Researcher: A lone tyrosine is the only aromatic residue at this site on the target, p53 and DNA damage-regulated protein 1 from Mortierellaceae. The binder is a nanobody, and numbering is sequential along each chain.

Target sequence: MELVSNLQKRELVAEDILTNKELIVDYDRRRNSNREALSKLKKELSQEKKVWVNLGDMFIKMPKENVEKMIKKDQTTLDEEIADIRETMKQKVVELEQLEGGDGSKSRAFQLKGMK

Starting nanobody: QVQLVESGGGLVQAGDSLRLSCAASGRDSVIRFTGWFRQALGKEREFVAVIRLKNDKTYYTDSVKGRFTISRDNAKNTVYLQMNSLKPEDTAVYYCARLRYKPPPFGGYNGPNAYWGQGTQVTVSS

Predicted structure:
Amino acid sequence: MELVSNLQKRELVAEDILTNKELIVDYDRRRNSNREALSKLKKELSQEKKVWVNLGDMFIKMPKENVEKMIKKDQTTLDEEIADIRETMKQKVVELEQLEGGDGSKSRAFQLKGMK
Amino acid sequence: QVQLVESGGGLVQAGDSLRLSCAASGRDSVIRFTGWFRQALGKEREFVAVIRLKNDKTYYTDSVKGRFTISRDNAKNTVYLQMNSLKPEDTAVYYCARLRYKPPPFGGYNGPNAYWGQGTQVTVSS
């Protein structure tokens, strides 16, 4: 275990923390998009039985009730994943603090611990 | 920096079974799902099956439910896809994936936070 190895480990752990923060941001965007879609299904498409859904590079018409159910399930899963990511980040911050020896530049672990 | 190696593809007849394997190496501390996608000629890559690493919860696309089973061996860092009752429409290149996100129910999976293997060809003749 050389000095280079410890520094590499610290950089990887710090990168993991930042990547997890980005995942939360992306999941929040997806939750917001899902919320907007559900609102449109209730308001603008209230009288429709089937709706067009974008599956990437094609559109397909699906029963509205099925689309609503799938989106609501996705919202539940996203809430669970965000909570799990936050717990993982807490553990990674502790790991980074341990690798820094408690007397190192604690500002990096502290900065990441304070990010939301 | 995750490397993925698929194996187990081949040419089989309708009704046959195949088992795909995918061994992973490298750093993957932010990966939360692993599984399989497939891409048939002229089509977009589609979700087949994923397993959540935290609790082994599985998710399947509707067309394979009851026929395909995803599993993993954590000690070997390997994920498997058991494909039973194969049909000609299952013909595709199958890609192993390590994902930071659960595949969304709509829209393609095109996030930058995924690792892909090179793919293995599965051909099911009638």

Modeller: That tyrosine, Tyr27, lies on a largely helical surface that mixes acidic and hydrophobic residues. Every structure and every effect on binding here is computed, not measured.

Researcher: What does Asn113 to Phe do in the binder's CDR3?

Modeller: It ranks lower than the starting design. Asn113 only grazes the target's Leu23 and Asp26, and the variant has no reliable pose. A large ring may suit this partly acidic edge poorly.

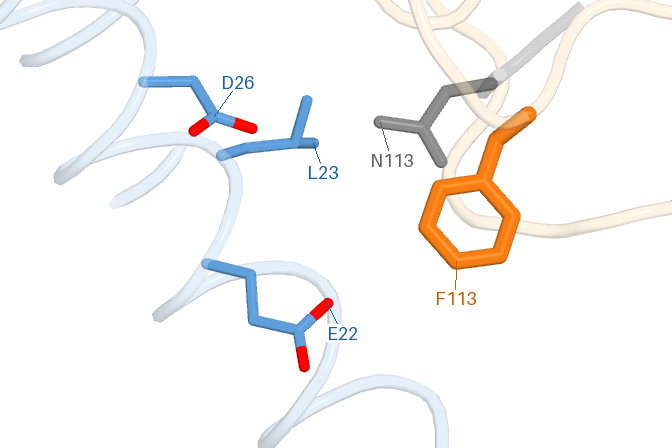
Asn113 to Phe near the target's Glu22, Leu23 and Asp26, with the old side chain gray, the new one orange and target residues blue. Here and below, any dashes link polar atoms that lie close in one sampled model; the discussion ignores those that don't recur across predictions.

Researcher: And Arg52 to Tyr, in CDR2?

Modeller: The calculation disfavors it. Arg52 forms a salt bridge with the target's Glu81, which a neutral tyrosine cannot do. The lost charge may be why the variant's placement is uncertain.

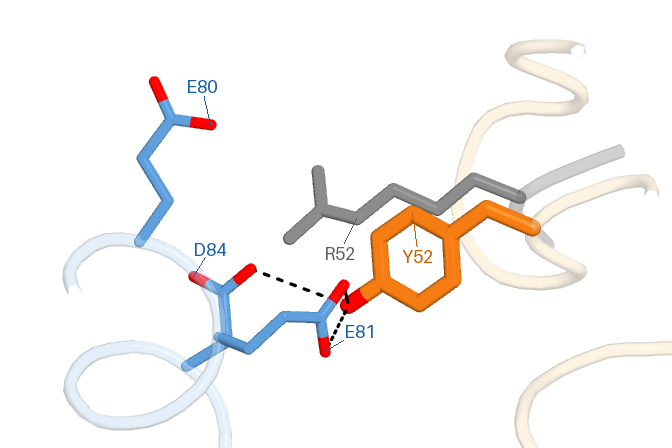
Arg52 to Tyr beside the target's Glu80, Glu81 and Asp84.

Researcher: What about Ser29 to Ile, in CDR1?

Modeller: This is expected to reduce affinity. Ser29 hydrogen-bonds to the target's Asp16, and isoleucine has no hydroxyl to offer that carboxylate. That is a plausible cause, though no dependable pose emerges to confirm it.

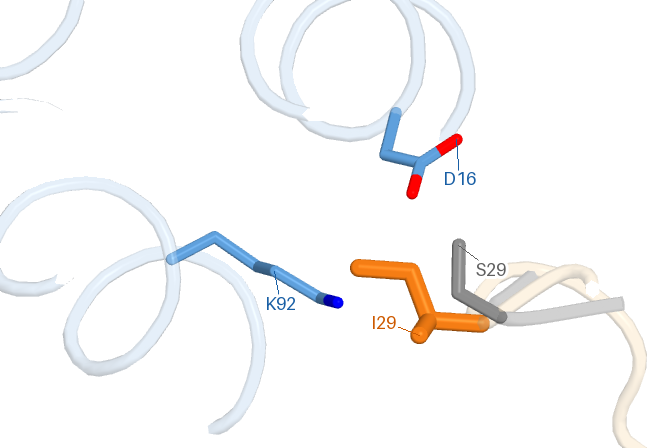
Ser29 to Ile, laid onto the earlier pose, with the target's Asp16 and Lys92.

Researcher: How does Lys102 to Pro fare in CDR3?

Modeller: It ranks higher and becomes the running best. Lys102 makes backbone hydrogen bonds to the target's Tyr27 and Arg30 and rests against Thr77, but puts its positive charge near Arg30. Proline keeps the Arg30 bond and the Thr77 contact, loses the Tyr27 bond and adds packing on Leu78. Relief from charge repulsion probably helps, as might a stiffer loop.

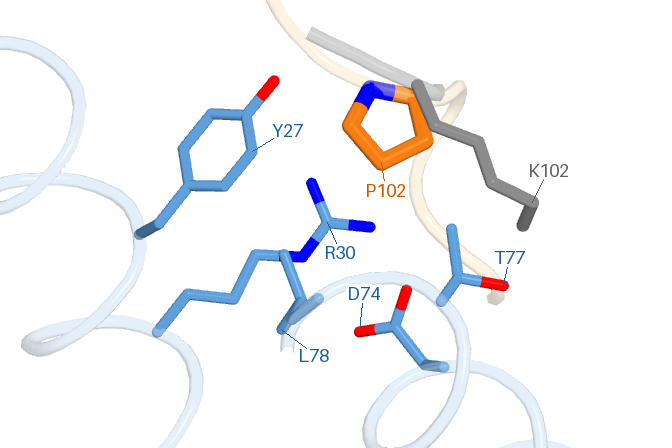
Lys102 to Pro among the target's Tyr27, Arg30, Asp74, Thr77 and Leu78.

Researcher: With Pro102 in place, what does Gly107 to Gln do in the same loop?

Modeller: It is disfavored. In the running best, Gly107 only brushes the target's strand residue Asn54 and the adjoining Leu55. Glutamine packs against Leu55, so the added contact does not explain the drop.

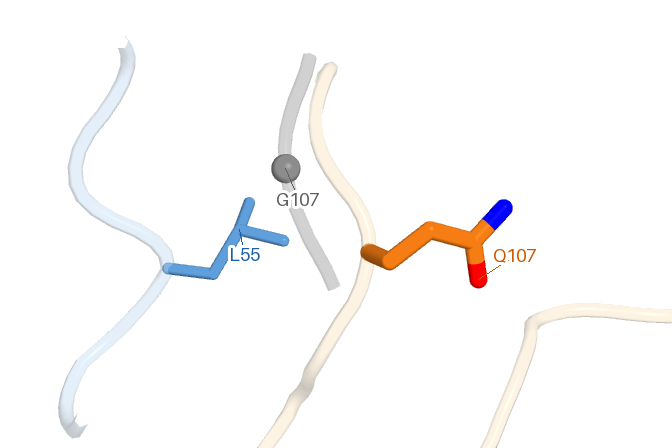
Gly107 to Gln by the target's Leu55, with the old binder laid onto the new pose.

Researcher: And Gly107 to Leu?

Modeller: It ranks about the same, so glycine stays. Leucine makes only glancing contact with the target's Leu55. Elsewhere, the binder's Arg27 gains a salt bridge to the target's Asp16, its Arg32 meets Leu23 and its framework Glu44 meets Met58, without net benefit.

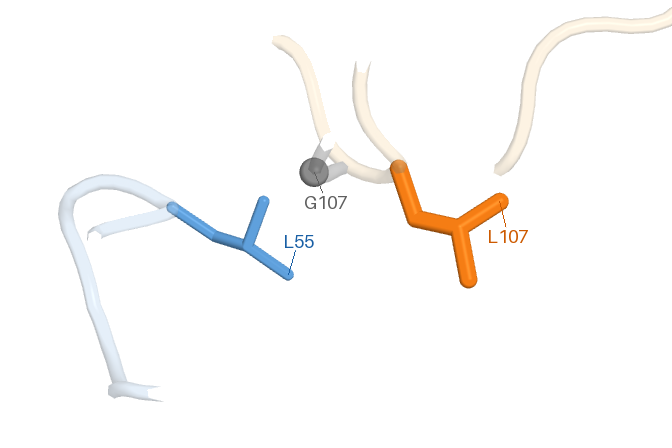
Gly107 to Leu by the target's Leu55, with the old binder laid onto the new pose.

Researcher: What happens with Pro102 to Tyr?

Modeller: The substitution is expected to reduce affinity. Proline fits against the target's Thr77 and Leu78 while its backbone bonds to Arg30, whereas the tyrosine variant cannot be placed with confidence. I infer that a compact, rigid residue suits this spot better than a bulky one.

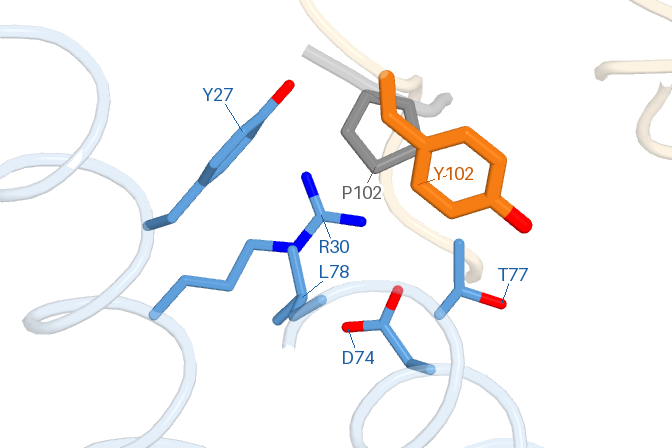
Pro102 to Tyr among the target's Tyr27, Arg30, Asp74, Thr77 and Leu78.

Researcher: How does Gly107 to Thr compare?

Modeller: It ranks lower than the running best. Glycine's light contact with the target's Asn54 and Leu55 gives way to an uncertain pose. Branching next to the backbone might constrain the loop, but that would not account for glutamine.

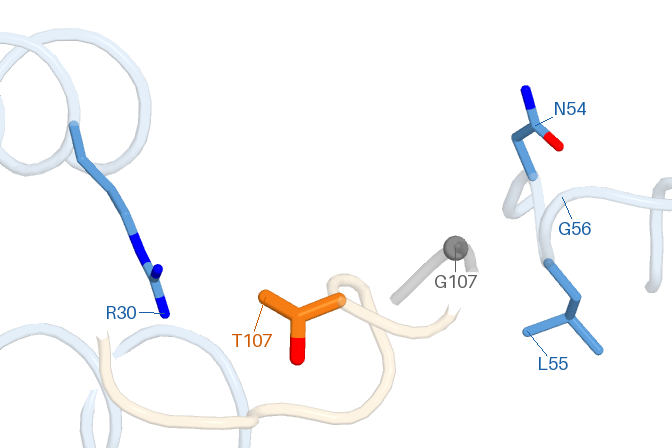
Gly107 to Thr, laid onto the earlier pose, with the target's Arg30, Asn54, Leu55 and Gly56.

Researcher: What about Phe33 to Ile, in CDR1?

Modeller: The calculation strongly disfavors it. Phe33 lies against the target's Glu81, and the variant has no trustworthy pose. Both side chains are hydrophobic, so the ring's shape or reach probably matters, perhaps also in supporting the binder's own loops.

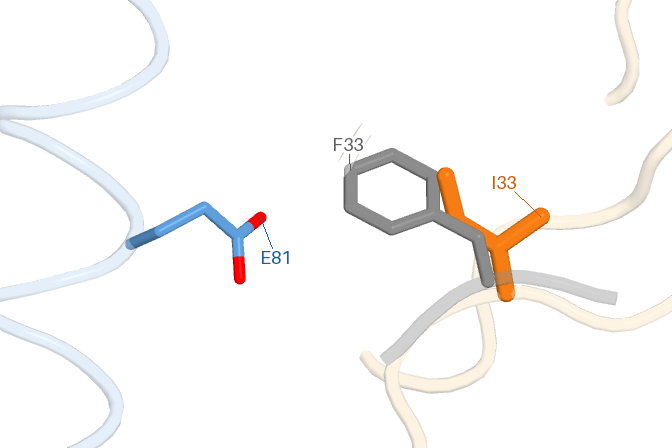
Phe33 to Ile beside the target's Glu81.

Researcher: And Gly107 to Ser?

Modeller: It ranks lower. Glycine skims the target's Asn54 and Leu55, and serine skims only Leu55. Size alone cannot be the cause, since leucine is tolerated. Serine, threonine and glutamine are all polar, which may be unwelcome beside Leu55, but the contacts do not settle it.

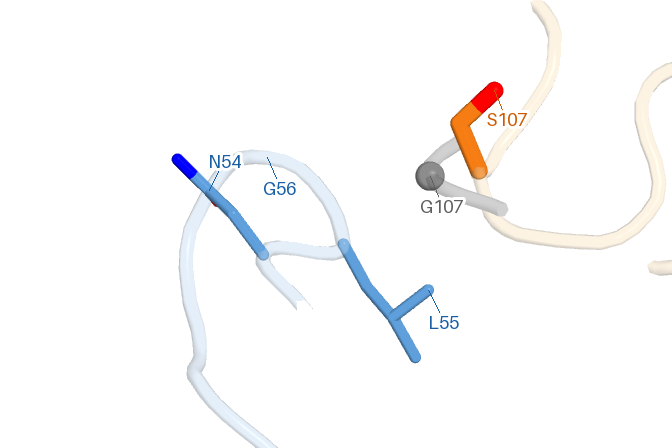
Gly107 to Ser near the target's Asn54, Leu55 and Gly56.

Researcher: What does Tyr101 to Arg do in CDR3?

Modeller: Predicted affinity is essentially unchanged, and tyrosine stays. Tyr101 packs against the target's Leu23, Asp26 and Tyr27 and hydrogen-bonds to Asp26. Arginine keeps the packing on Asp26 and Tyr27, loses Leu23 and forms a salt bridge with Asp26. The gain and loss appear to cancel.

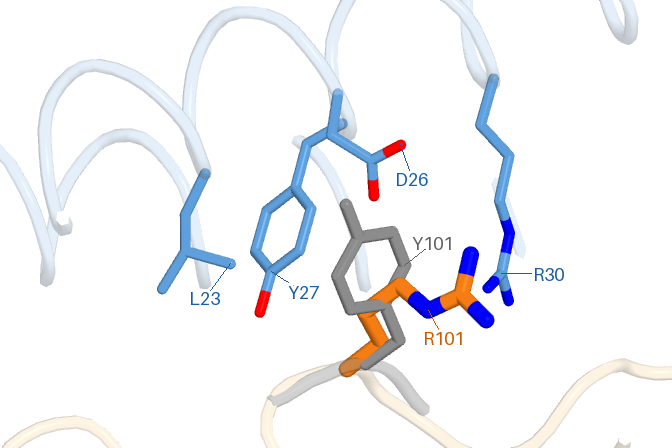
Tyr101 to Arg against the target's Leu23, Asp26, Tyr27 and Arg30.

Researcher: How about the binder's Asn55 to Asp, in CDR2?

Modeller: It is favored by the calculation and joins Pro102 in the running best. Neither side chain makes lasting contact with the target, although the binder's Tyr59 now packs on the target's Lys73. The effect may be indirect, through the shape of CDR2, and the cause remains unclear.

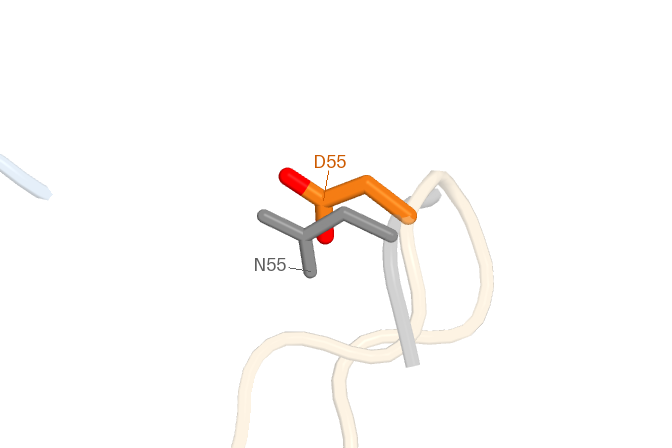
The binder's Asn55 to Asp, with no target residue close enough to be drawn.

Researcher: And Tyr101 to Leu?

Modeller: This is expected to enhance affinity, and it is carried forward. Leucine keeps the packing on the target's Asp26 and Tyr27 while giving up tyrosine's Leu23 contact and hydrogen bond to Asp26. Taken with the arginine result, this suggests that a polar bond to Asp26 is dispensable here. A smaller nonpolar side chain may simply fit better.

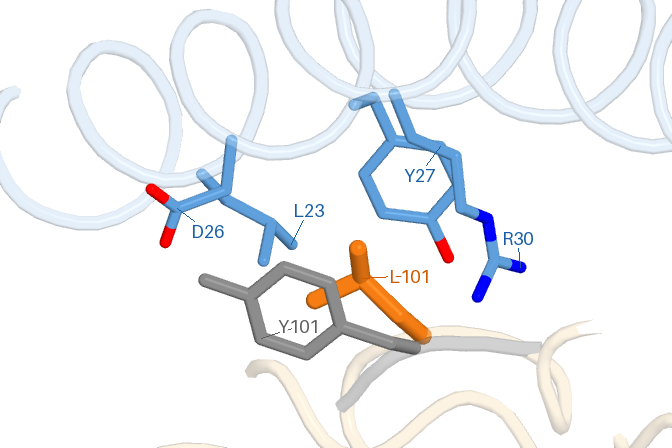
Tyr101 to Leu against the target's Leu23, Asp26, Tyr27 and Arg30.

Researcher: What happens with Phe106 to Arg, in CDR3?

Modeller: It ranks far lower. Phe106 sits in a hydrophobic patch formed by the target's strand residues Val53 and Met62 and its helical Val67, Met70 and Ile71. Arginine loses all that packing and merely grazes Leu55, probably because burying a charge there is costly.

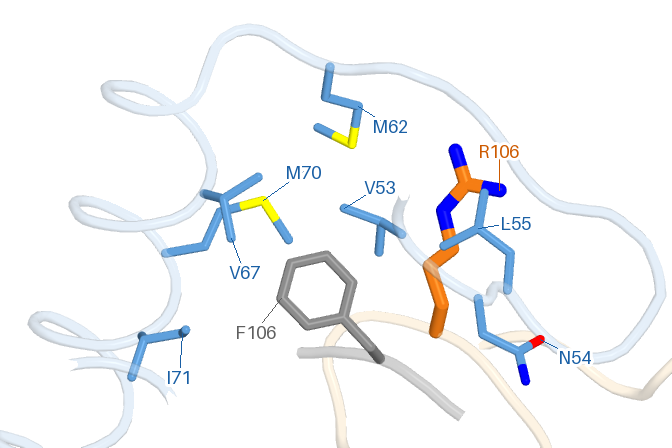
Phe106 to Arg by the target's Val53, Asn54, Leu55, Met62, Val67, Met70 and Ile71.

Researcher: And Phe106 to Ser?

Modeller: It is expected to reduce affinity sharply. The ring's packing in that target patch gives way to no convincing pose. Serine is small and uncharged, so both substitutions point to a need for hydrophobic bulk.

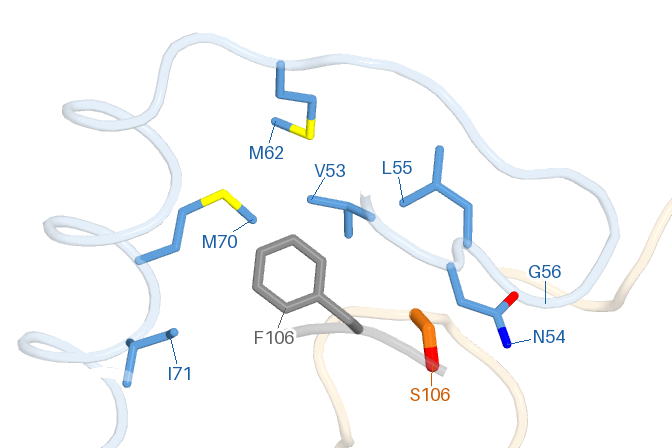
Phe106 to Ser, laid onto the earlier pose, with the target's Val53, Asn54, Leu55, Gly56, Met62, Met70 and Ile71.

Researcher: What does the binder's Lys54 to Arg do in CDR2?

Modeller: It ranks higher and becomes the running best. Lysine packs against the target's Asp84 and forms a salt bridge with it. Arginine keeps the packing but bridges to Glu81 instead. Its longer reach and broad charged group may suit this acidic helix better.

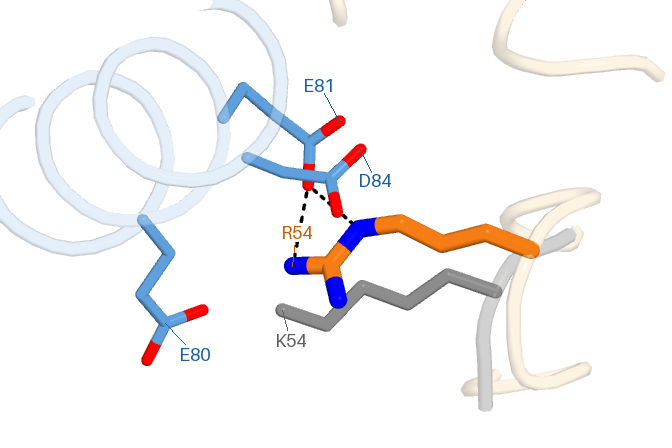
The binder's Lys54 to Arg beside the target's Glu80, Glu81 and Asp84.

Researcher: Which design is best overall?

Modeller: The one combining Lys102 to Pro, Asn55 to Asp, Tyr101 to Leu and Lys54 to Arg. It ranks far higher than the start and has a confidently predicted interface, though whether it really binds is unknown.

Final nanobody: QVQLVESGGGLVQAGDSLRLSCAASGRDSVIRFTGWFRQALGKEREFVAVIRLRDDKTYYTDSVKGRFTISRDNAKNTVYLQMNSLKPEDTAVYYCARLRLPPPPFGGYNGPNAYWGQGTQVTVSS

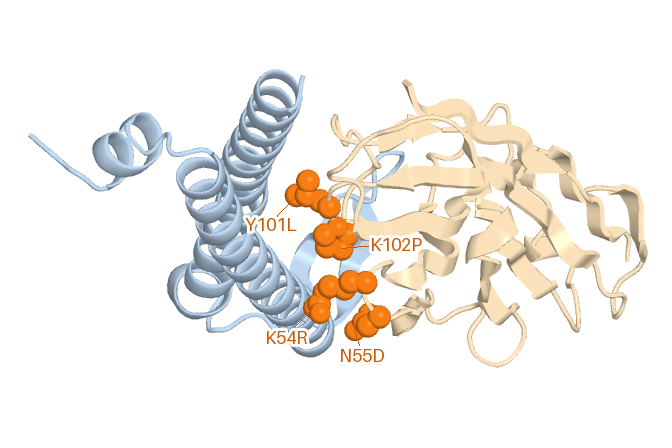
The whole final complex, with the target pale blue, the binder pale orange and the side chains that differ from the start as orange spheres.

Researcher: So what does this target want from a binder?

Modeller: The predictions favor a large hydrophobic side chain, here the binder's Phe106, in the patch around the target's Val53, Met62 and Met70. They favor positive charge facing the target's Glu80, Glu81 and Asp84, supplied by the binder's Arg32, Arg52 and Arg54, with the ring of Phe33 alongside. Near the target's Tyr27 and Arg30, they prefer compact nonpolar residues, the binder's Leu101 and Pro102. The binder's Asp55 is also favored, for unclear reasons.

They argue against a charged or small polar residue at binder position 106, isoleucine in place of Phe33, and lysine or tyrosine at 102. Polar side chains at 107 also rank lower, as does replacing Ser29, Arg52 or Asn113 with the bulky neutral residues tried there.